A nanobody against a Sphingomonadales Rieske protein, mutation by mutation

The target, a Rieske (2Fe-2S) protein from Sphingomonadales: MIKDAETVKIAVAPLTDIPENGTRTFALHGKSVLVARTPAGVFAIENRCSHALQALEGGKLKGFHIFCPAHGVRFDMRDGSAMGRLTKLPINVWDVEIIDGVIHIGIDVE

The starting nanobody (VHH): QVQLVETGGGLVQPGGSLRLSCTASGFDGNFNRWTWYRQAPGKQRELVAVIRGPRSETNYTDSVRGRFTISRDNTKNMVYLQMNSLKPEDTAVYYCNVFARDSWGQGTQVTVSS

The predicted pose of the binder on its target:
């Protein structure tokens, strides 16, 4: 029998609390979670660039990508993968679903 | 509401192979953790395999490790379970899940019998 990390589903905020084509950061179970609202979708990602450990909040959004404010490392918000050549380390992403206009995030707890 | 549809089950002899598929539809969101469960008659549903995270990290219950392979195609919102070297004890209804839902699809029956 495998042991999987326990995941909790958290109702975080109305989607309307997130600016269109913008972000808002939430503290959830000791994690800084950045929620991005874009025409390409809604994403829940780690609020820390894997290259410089800088917060990603304030980074430019383009499509399903976010650019780190420090050195412009581009991350795919769908799966956390790093693009380009400055780092290959991904960032964490969490499952997100909009249910009745409310953002729900699946967070692993320890 | 999210709908989960499992396919690919069937009747096979011991030692045979099957490939299960799961499609999720009807959601507004982004999912990066997919699971397969199974439920044999008279038993509780048990976790079989998980795939998660940006590196597609996988894990398996001990009884299937080395025989089953979970994979996914995020562009199609699909997850797969390749089952090789099937044994009678693998007989069960197999279910996929996403976002730790309390709702389930119909599942797909896998029967391994000589």
């Amino acid at each position: 029998m495998i042991k999987d990390a326990e995941t909790v589903k958290i109702a975080v905020a109305p989607l309307t609390d997130i600016p269109e084509n913008g972000t808002r950061t939430f503290a959830l179970h000791g994690k800084s979670v950045l929620v991005a609202r874009t025409p390409a979708g809604v994403f829940a990602i780690e609020n820390r660039c894997s290259h410089a450990l800088q917060a990603l909040e304030g980074g430019k959004l383009k499509g399903f990508h976010i650019f780190c404010p420090a050195h412009g490392v581009r991350f795919d918000m769908r799966d956390g993968s790093a693009m380009g050549r400055l780092t290959k380390l991904p960032i964490n992403v969490w499952d997100v679903e909009i249910i009745d206009g409310v953002i729900h995030i699946g967070i692993d707890v320890e | 509401q999210v709908q989960l549809v499992e396919t690919g089950g069937g009747l096979v002899q011991p030692g045979g192979s099957l490939r299960l598929s799961c499609t999720a539809s009807g959601f507004d969101g982004n999912f990066n953790r997919w699971t397969w469960y199974r439920q044999a008659p008279g038993k509780q549903r048990e976790l079989v395999a998980v795939i998660r995270g940006p590196r597609s990290e996988t894990n398996y219950t001990d009884s299937v490790r080395g025989r089953f392979t979970i994979s996914r195609d995020n562009t199609k919102n699909m997850v797969y379970l390749q089952m090789n070297s099937l044994k009678p004890e693998d007989t069960a209804v197999y279910y996929c899940n996403v976002f730790a839902r309390d709702s389930w699809g119909q599942g797909t029956q896998v029967t391994v019998s000589s």

Residues are numbered sequentially along each chain, without an antibody numbering scheme. All structures and binding outcomes here were computed, and none was tested by experiment.

The site centred on the target's Val93 to Ile98 stretch, which runs from a loop into a strand. The binder's CDR1 lay along it, with Asp28, Asn30, Asn32 and Arg33 hydrogen bonding through their backbones. From CDR3, Phe99 rested against the target's Lys9, Asp95, Glu97 and His104 to Gly106, while Arg101 paired with Glu97. CDR2 reached the target's Ile2, Asp4, Pro90 and Asp108. This design was the first lead.

1. Predicted binding by the Gly29→Thr variant trailed that of the current lead. Gly29 had only grazed the target's Val96 and Glu97, and threonine grazed Val96 alone. Nearby, the binder's Asp28 lost its hydrogen bond to the target's Ile98, and Asn30 and Asn32 lost theirs to the backbone of the target's Arg78. Glycine probably allowed a loop shape that a β-branched residue disturbed.

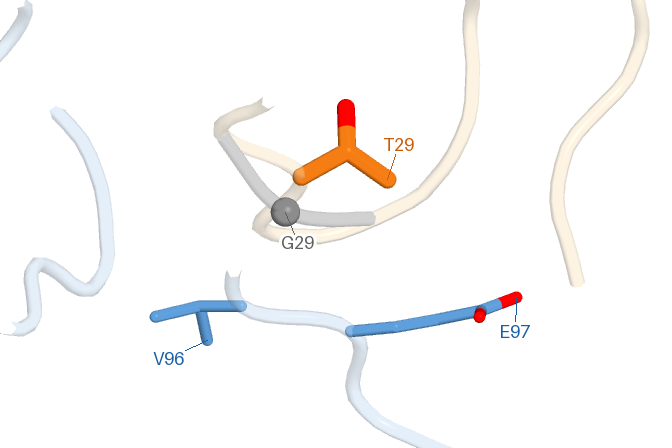
Gly29→Thr beside the target's Val96 and Glu97, with the old side chain gray, the new one orange and target residues blue. In every panel, a dashed line is a polar contact in that particular model; only those that persist from model to model count as bonds in the text.

2. The predicted effect of Asp28→Thr/Arg101→Ser was much weaker binding. Asp28 had lain against the target's Ile98, bonded backbone to backbone, and Arg101 had formed a salt bridge with Glu97, though close to the like-charged Lys9. The variant could not be placed reliably. Serine cannot replace that salt bridge, but either mutation could have been responsible.

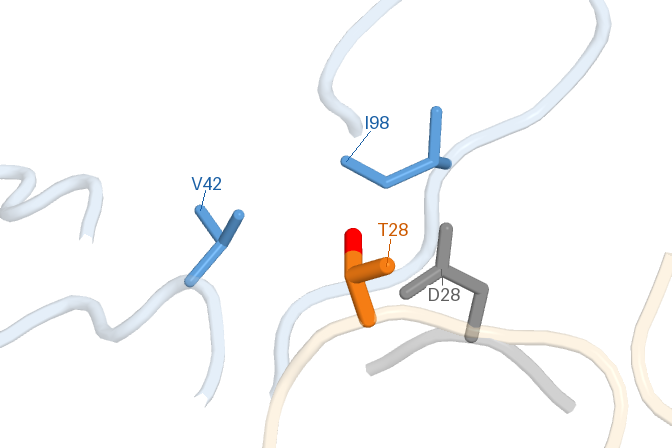
Asp28→Thr with the target's Val42 and Ile98.

3. As a result of Val98→Asp/Arg101→Leu, much of the predicted affinity was lost. The binder's Val98 had made no lasting target contact, and no dependable binding mode emerged for the variant. Leucine removed the charge that paired with the target's Glu97, while aspartate added a negative charge near an acidic surface and may have unsettled CDR3. Their effects could not be separated.

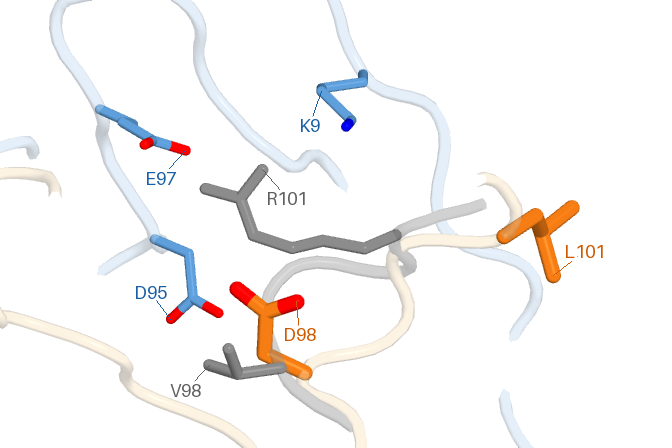
Val98→Asp/Arg101→Leu laid onto the earlier design's pose, with the target's Lys9, Asp95 and Glu97.

4. Modelled binding by the Asn30→Phe/Phe99→Lys variant fell far behind that of the current lead. Asn30 had nestled against the target's Phe43 and Arg78 and hydrogen bonded to the backbones of Arg78 and Val96, while Phe99 had covered a broad patch. The variant's position was uncertain. Plausibly a ring was too bulky at 30, and lysine a poor substitute for a flat aromatic face at 99.

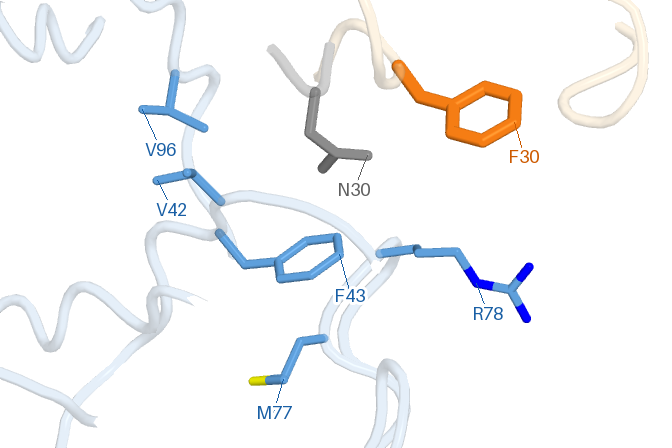
Asn30→Phe laid onto the earlier design's pose, among the target's Val42, Phe43, Met77, Arg78 and Val96.

5. The computed effect of Arg33→Lys was stronger binding. Lysine kept arginine's salt bridge to the target's Asp4 and backbone hydrogen bond to Asp95, and added a hydrogen bond to Thr7. The binder's Asn32 lost its bond to the target's Arg78 backbone, evidently at a tolerable cost. The compact ammonium group may have fitted this polar corner better than a broad guanidinium. This variant became the current lead.

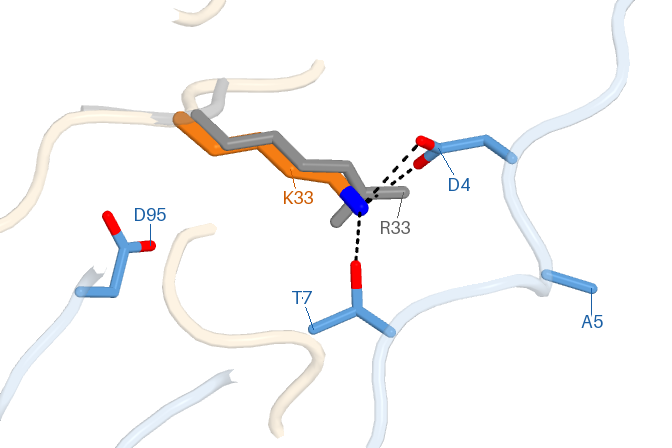
Arg33→Lys with the target's Asp4, Ala5, Thr7 and Asp95.

6. With Lys33→Arg/Pro54→Tyr, predicted affinity dropped. Restoring arginine gave up the hydrogen bond to the target's Thr7. Pro54 had touched the target's Gly80 and Pro90, whereas tyrosine touched Ser81 and Pro90 and made a backbone hydrogen bond with Asp79. Undoing the previous step could account for the decline, so tyrosine's own effect remained unclear.

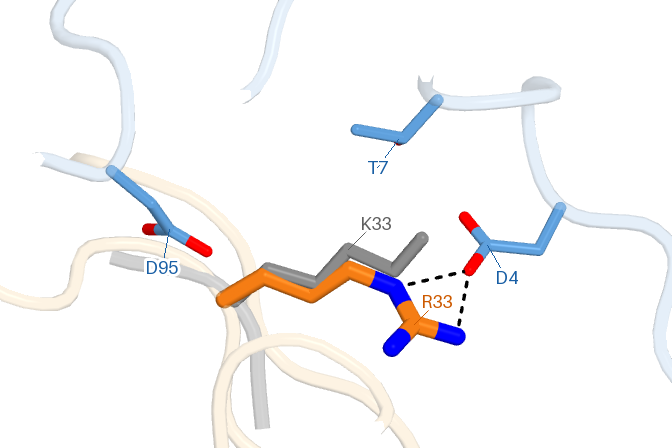
Lys33→Arg with the target's Asp4, Thr7 and Asp95.

7. The Phe27→Pro variant was predicted to bind less well than the current lead. Phe27 had merely brushed the target's Glu97, and proline made no persistent contact. Elsewhere, the binder's Pro54 reached the target's Ile91, and Asn74 gained a hydrogen bond to the target's Arg78 backbone. These contacts did not explain the loss, though proline may have constrained CDR1 unfavorably.

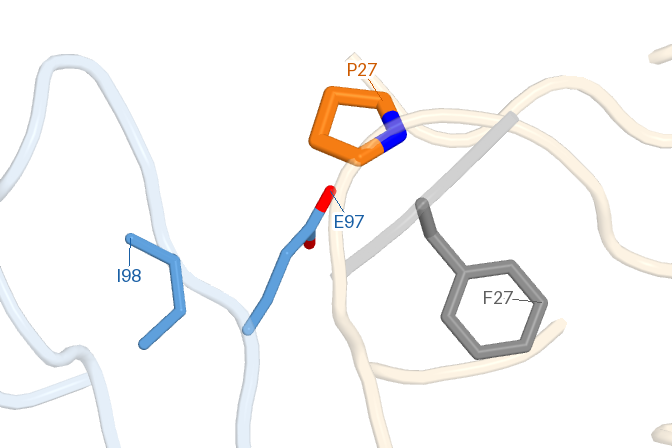
Phe27→Pro near the target's Glu97 and Ile98.

8. The modelled effect of Asn59→Leu was tighter binding. Both residues lay against the target's Ile2, for which leucine is the more natural hydrophobic partner. The binder's Lys33 also gained contact with the target's Asp108, and Pro54 with Ile91 and Asn92, although Arg52 lost its salt bridge to Asp4. The benefit may therefore have come partly from a resettling of the interface. Leu59 joined Lys33 in the current lead.

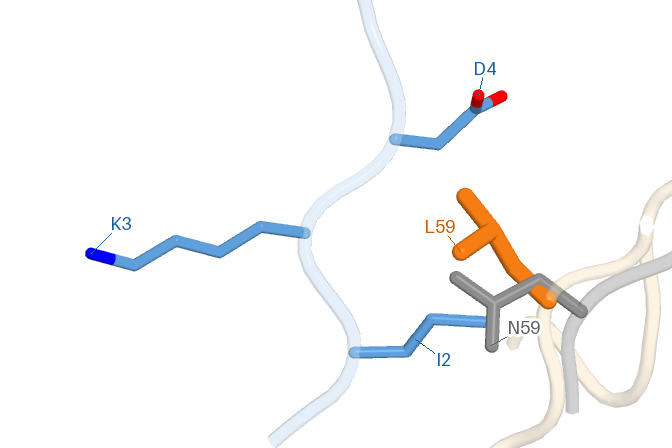
Asn59→Leu beside the target's Ile2, Lys3 and Asp4.

9. As a result of Phe99→Val, predicted affinity fell sharply. In the current lead, Phe99 made a backbone hydrogen bond to the target's Lys9 and spread across Lys9, Asp95, Glu97, His104, Ile105 and Gly106. With valine, no convincing complex formed. Gly106 has no side chain and presumably leaves room for a ring to lie flat, a space that valine is too short to fill.

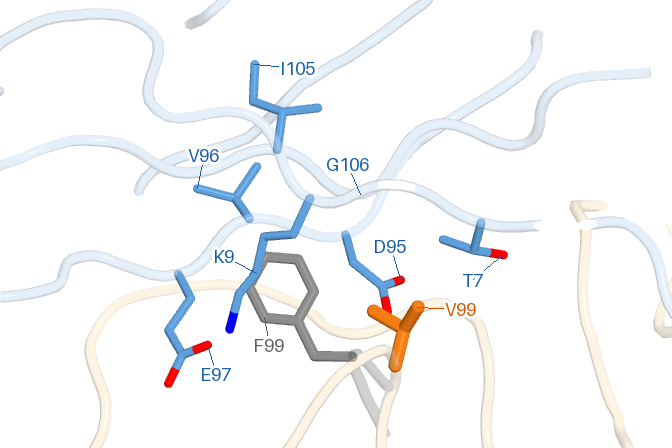
Phe99→Val with the target's Thr7, Lys9, Asp95 to Glu97, Ile105 and Gly106.

10. Computed binding by the Asp28→Gly variant trailed far behind that of the current lead. The packing and backbone hydrogen bond with the target's Ile98 gave way to glancing contacts with Val42 and Val96 to Ile98. The binder's Lys33, Pro54 and Asn74 also lost contacts, while Arg52 regained the target's Asp4 and Phe99 touched Val96. Since glycine can form the same backbone bond, a side chain at 28 probably helped hold the loop in position.

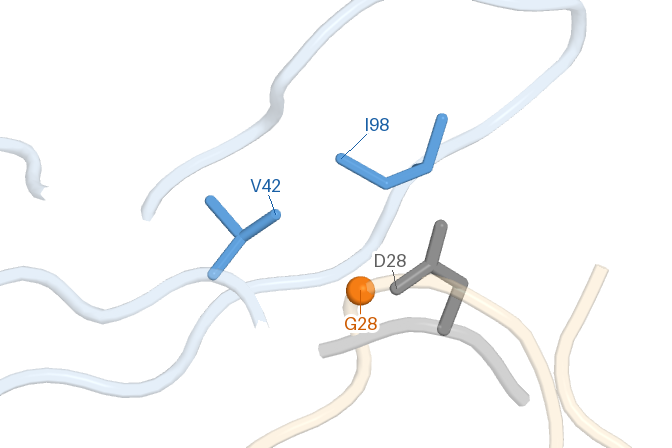
Asp28→Gly with the target's Val42 and Ile98.

11. The expected effect of Asn32→Phe/Lys33→Arg was far weaker binding. Asn32 had touched the target's Val93 and bonded through its backbone to Asp95. Lys33 by now bridged the target's Asp4 and Asp108 and hydrogen bonded to Ala5, Thr7 and Asp95. The variant had no well-defined placement. Arginine had been accommodated in earlier designs, which cast suspicion on the bulk of Phe32 without isolating it.

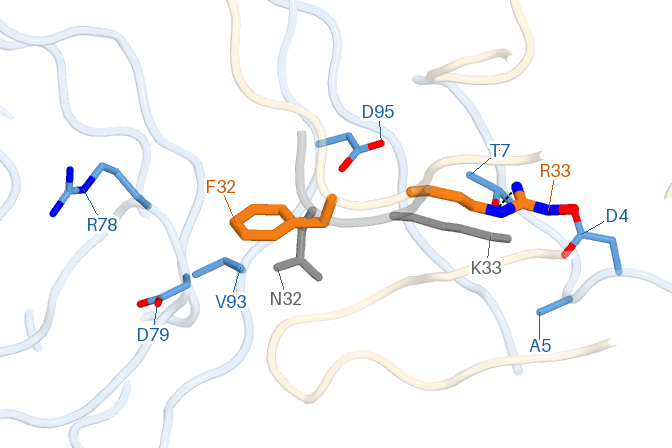
Asn32→Phe/Lys33→Arg with the target's Asp4, Thr7, Arg78, Val93 and Asp95.

12. Lys33→Tyr/Phe99→Leu cost a great deal of predicted affinity. Tyrosine removed the positive charge between the target's Asp4 and Asp108, and leucine removed the ring over His104 to Gly106. The resulting model was too uncertain to show new contacts, and this step alone could not apportion the loss.

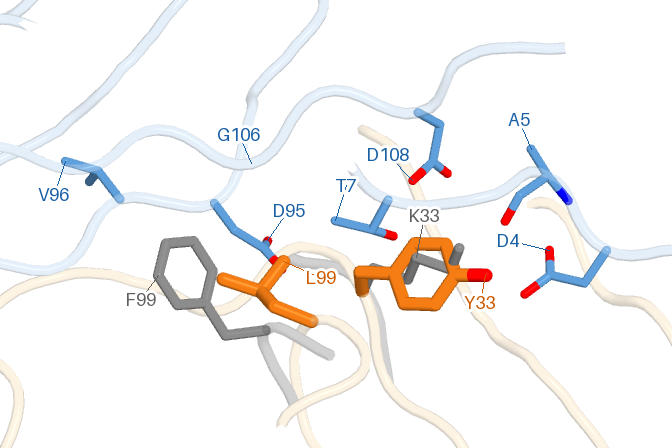
Lys33→Tyr/Phe99→Leu laid onto the earlier design's pose, with the target's Asp4, Thr7, Asp95, Gly106 and Asp108.

13. Predicted binding by the Phe99→Leu variant fell well short of that of the current lead. Leucine alone was enough to leave the complex without a reliable arrangement, so the previous step said little about Tyr33. Hydrophobicity was apparently insufficient at 99: like valine, leucine lacks the flat face that phenylalanine had laid across the target's strands.

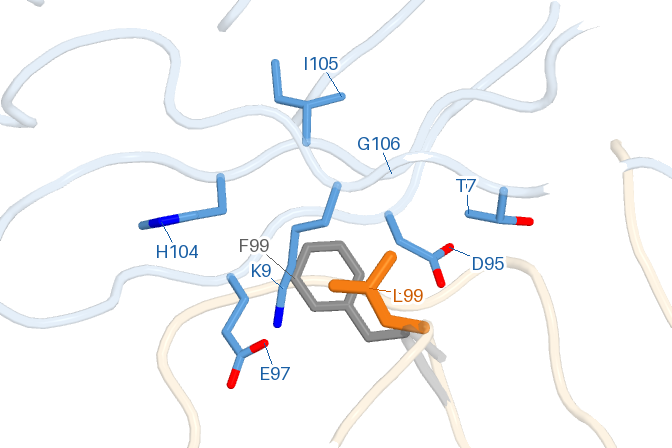
Phe99→Leu with the target's Lys9, Asp95, Glu97 and His104 to Gly106.

14. The computed effect of Asn30→Leu was greatly weakened binding. The variant could not be positioned with any certainty. Leucine is close to asparagine in size but cannot donate its side-chain hydrogen bond to the target's Arg78 backbone. Phenylalanine in step 4 had the same deficiency, suggesting that this position needed the polar amide despite the neighboring Phe43 of the target.

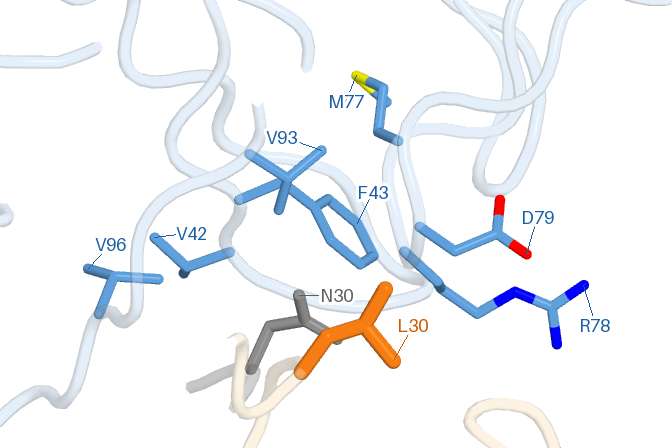
Asn30→Leu laid onto the earlier design's pose, with the target's Phe43, Arg78 and Val96.

15. As a result of Asp28→Glu/Asn32→Val, predicted affinity was gained. Glutamate preserved the packing and backbone hydrogen bond with the target's Ile98. Valine retained the contacts with the target's Val93 and Asp95 and added Trp94, and the binder's Arg52 recovered its salt bridge to Asp4. A small, strand-favoring hydrophobic residue plausibly suited position 32, but neither mutation was tried alone. Both entered the current lead.

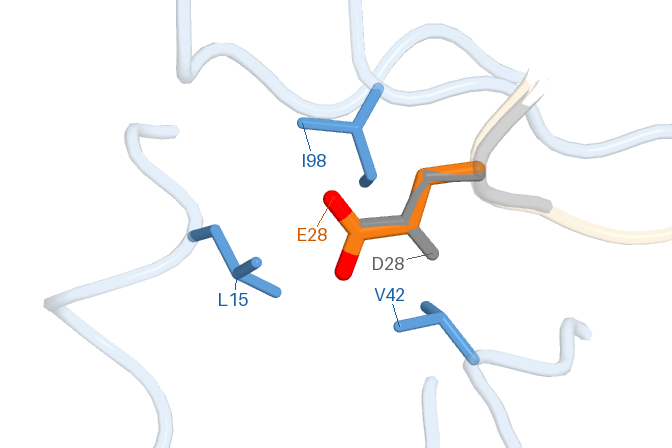
Asp28→Glu with the target's Leu15, Val42 and Ile98.

16. Modelled binding by the Phe31→Leu/Phe99→Trp variant lagged far behind that of the current lead. Both phenylalanines had rested on the target's Asp95 and Glu97, and without them no trustworthy complex was found. Tryptophan may have been too large for the space at 99, or the ring at 31 may have been needed; the paired change left this open.

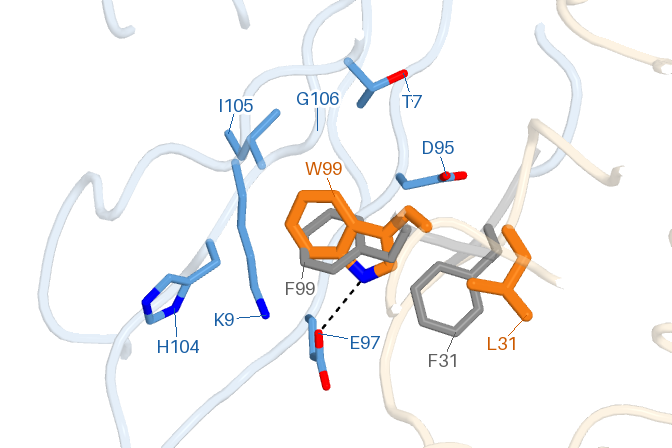
Phe31→Leu/Phe99→Trp with the target's Lys9, Asp95, Glu97 and His104 to Gly106.

The best design came from step 15 and carried Asp28→Glu/Asn32→Val/Arg33→Lys/Asn59→Leu. It had a confidently modelled interface and was predicted to bind far better than the starting nanobody.

Its sequence: QVQLVETGGGLVQPGGSLRLSCTASGFEGNFVKWTWYRQAPGKQRELVAVIRGPRSETLYTDSVRGRFTISRDNTKNMVYLQMNSLKPEDTAVYYCNVFARDSWGQGTQVTVSS

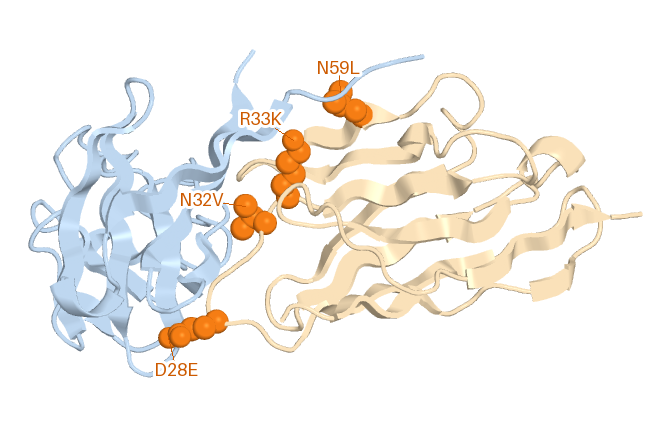
The whole final complex, with the target pale blue, the binder pale orange and side chains that differ from the start as orange spheres.

For this target, the predictions favor a CDR1 that keeps its backbone hydrogen bonds to the target's Asp95, Val96 and Ile98. That meant aspartate or glutamate at binder position 28, glycine at 29, and asparagine at 30 to reach the target's Arg78 backbone. Valine at 32, against the target's Val93 and Trp94, was favored in combination with Glu28. The acidic corner formed by the target's Asp4 and Asp108 suited lysine at 33 better than arginine, with the binder's Arg52 alongside. Leucine was preferred at 59, near the target's N-terminus, where it ended up against Asp4.

The predictions also favor phenylalanine at 99, over the target's His104 to Gly106; every variant that replaced it fared far worse. Phe31 and Arg101, both contacting the target's Glu97, are worth keeping, though each was changed only alongside another mutation. The substitutions to avoid are proline at 27, glycine at 28, threonine at 29, hydrophobic residues at 30 and aliphatic ones at 99, and, less certainly, a bulky ring at 32.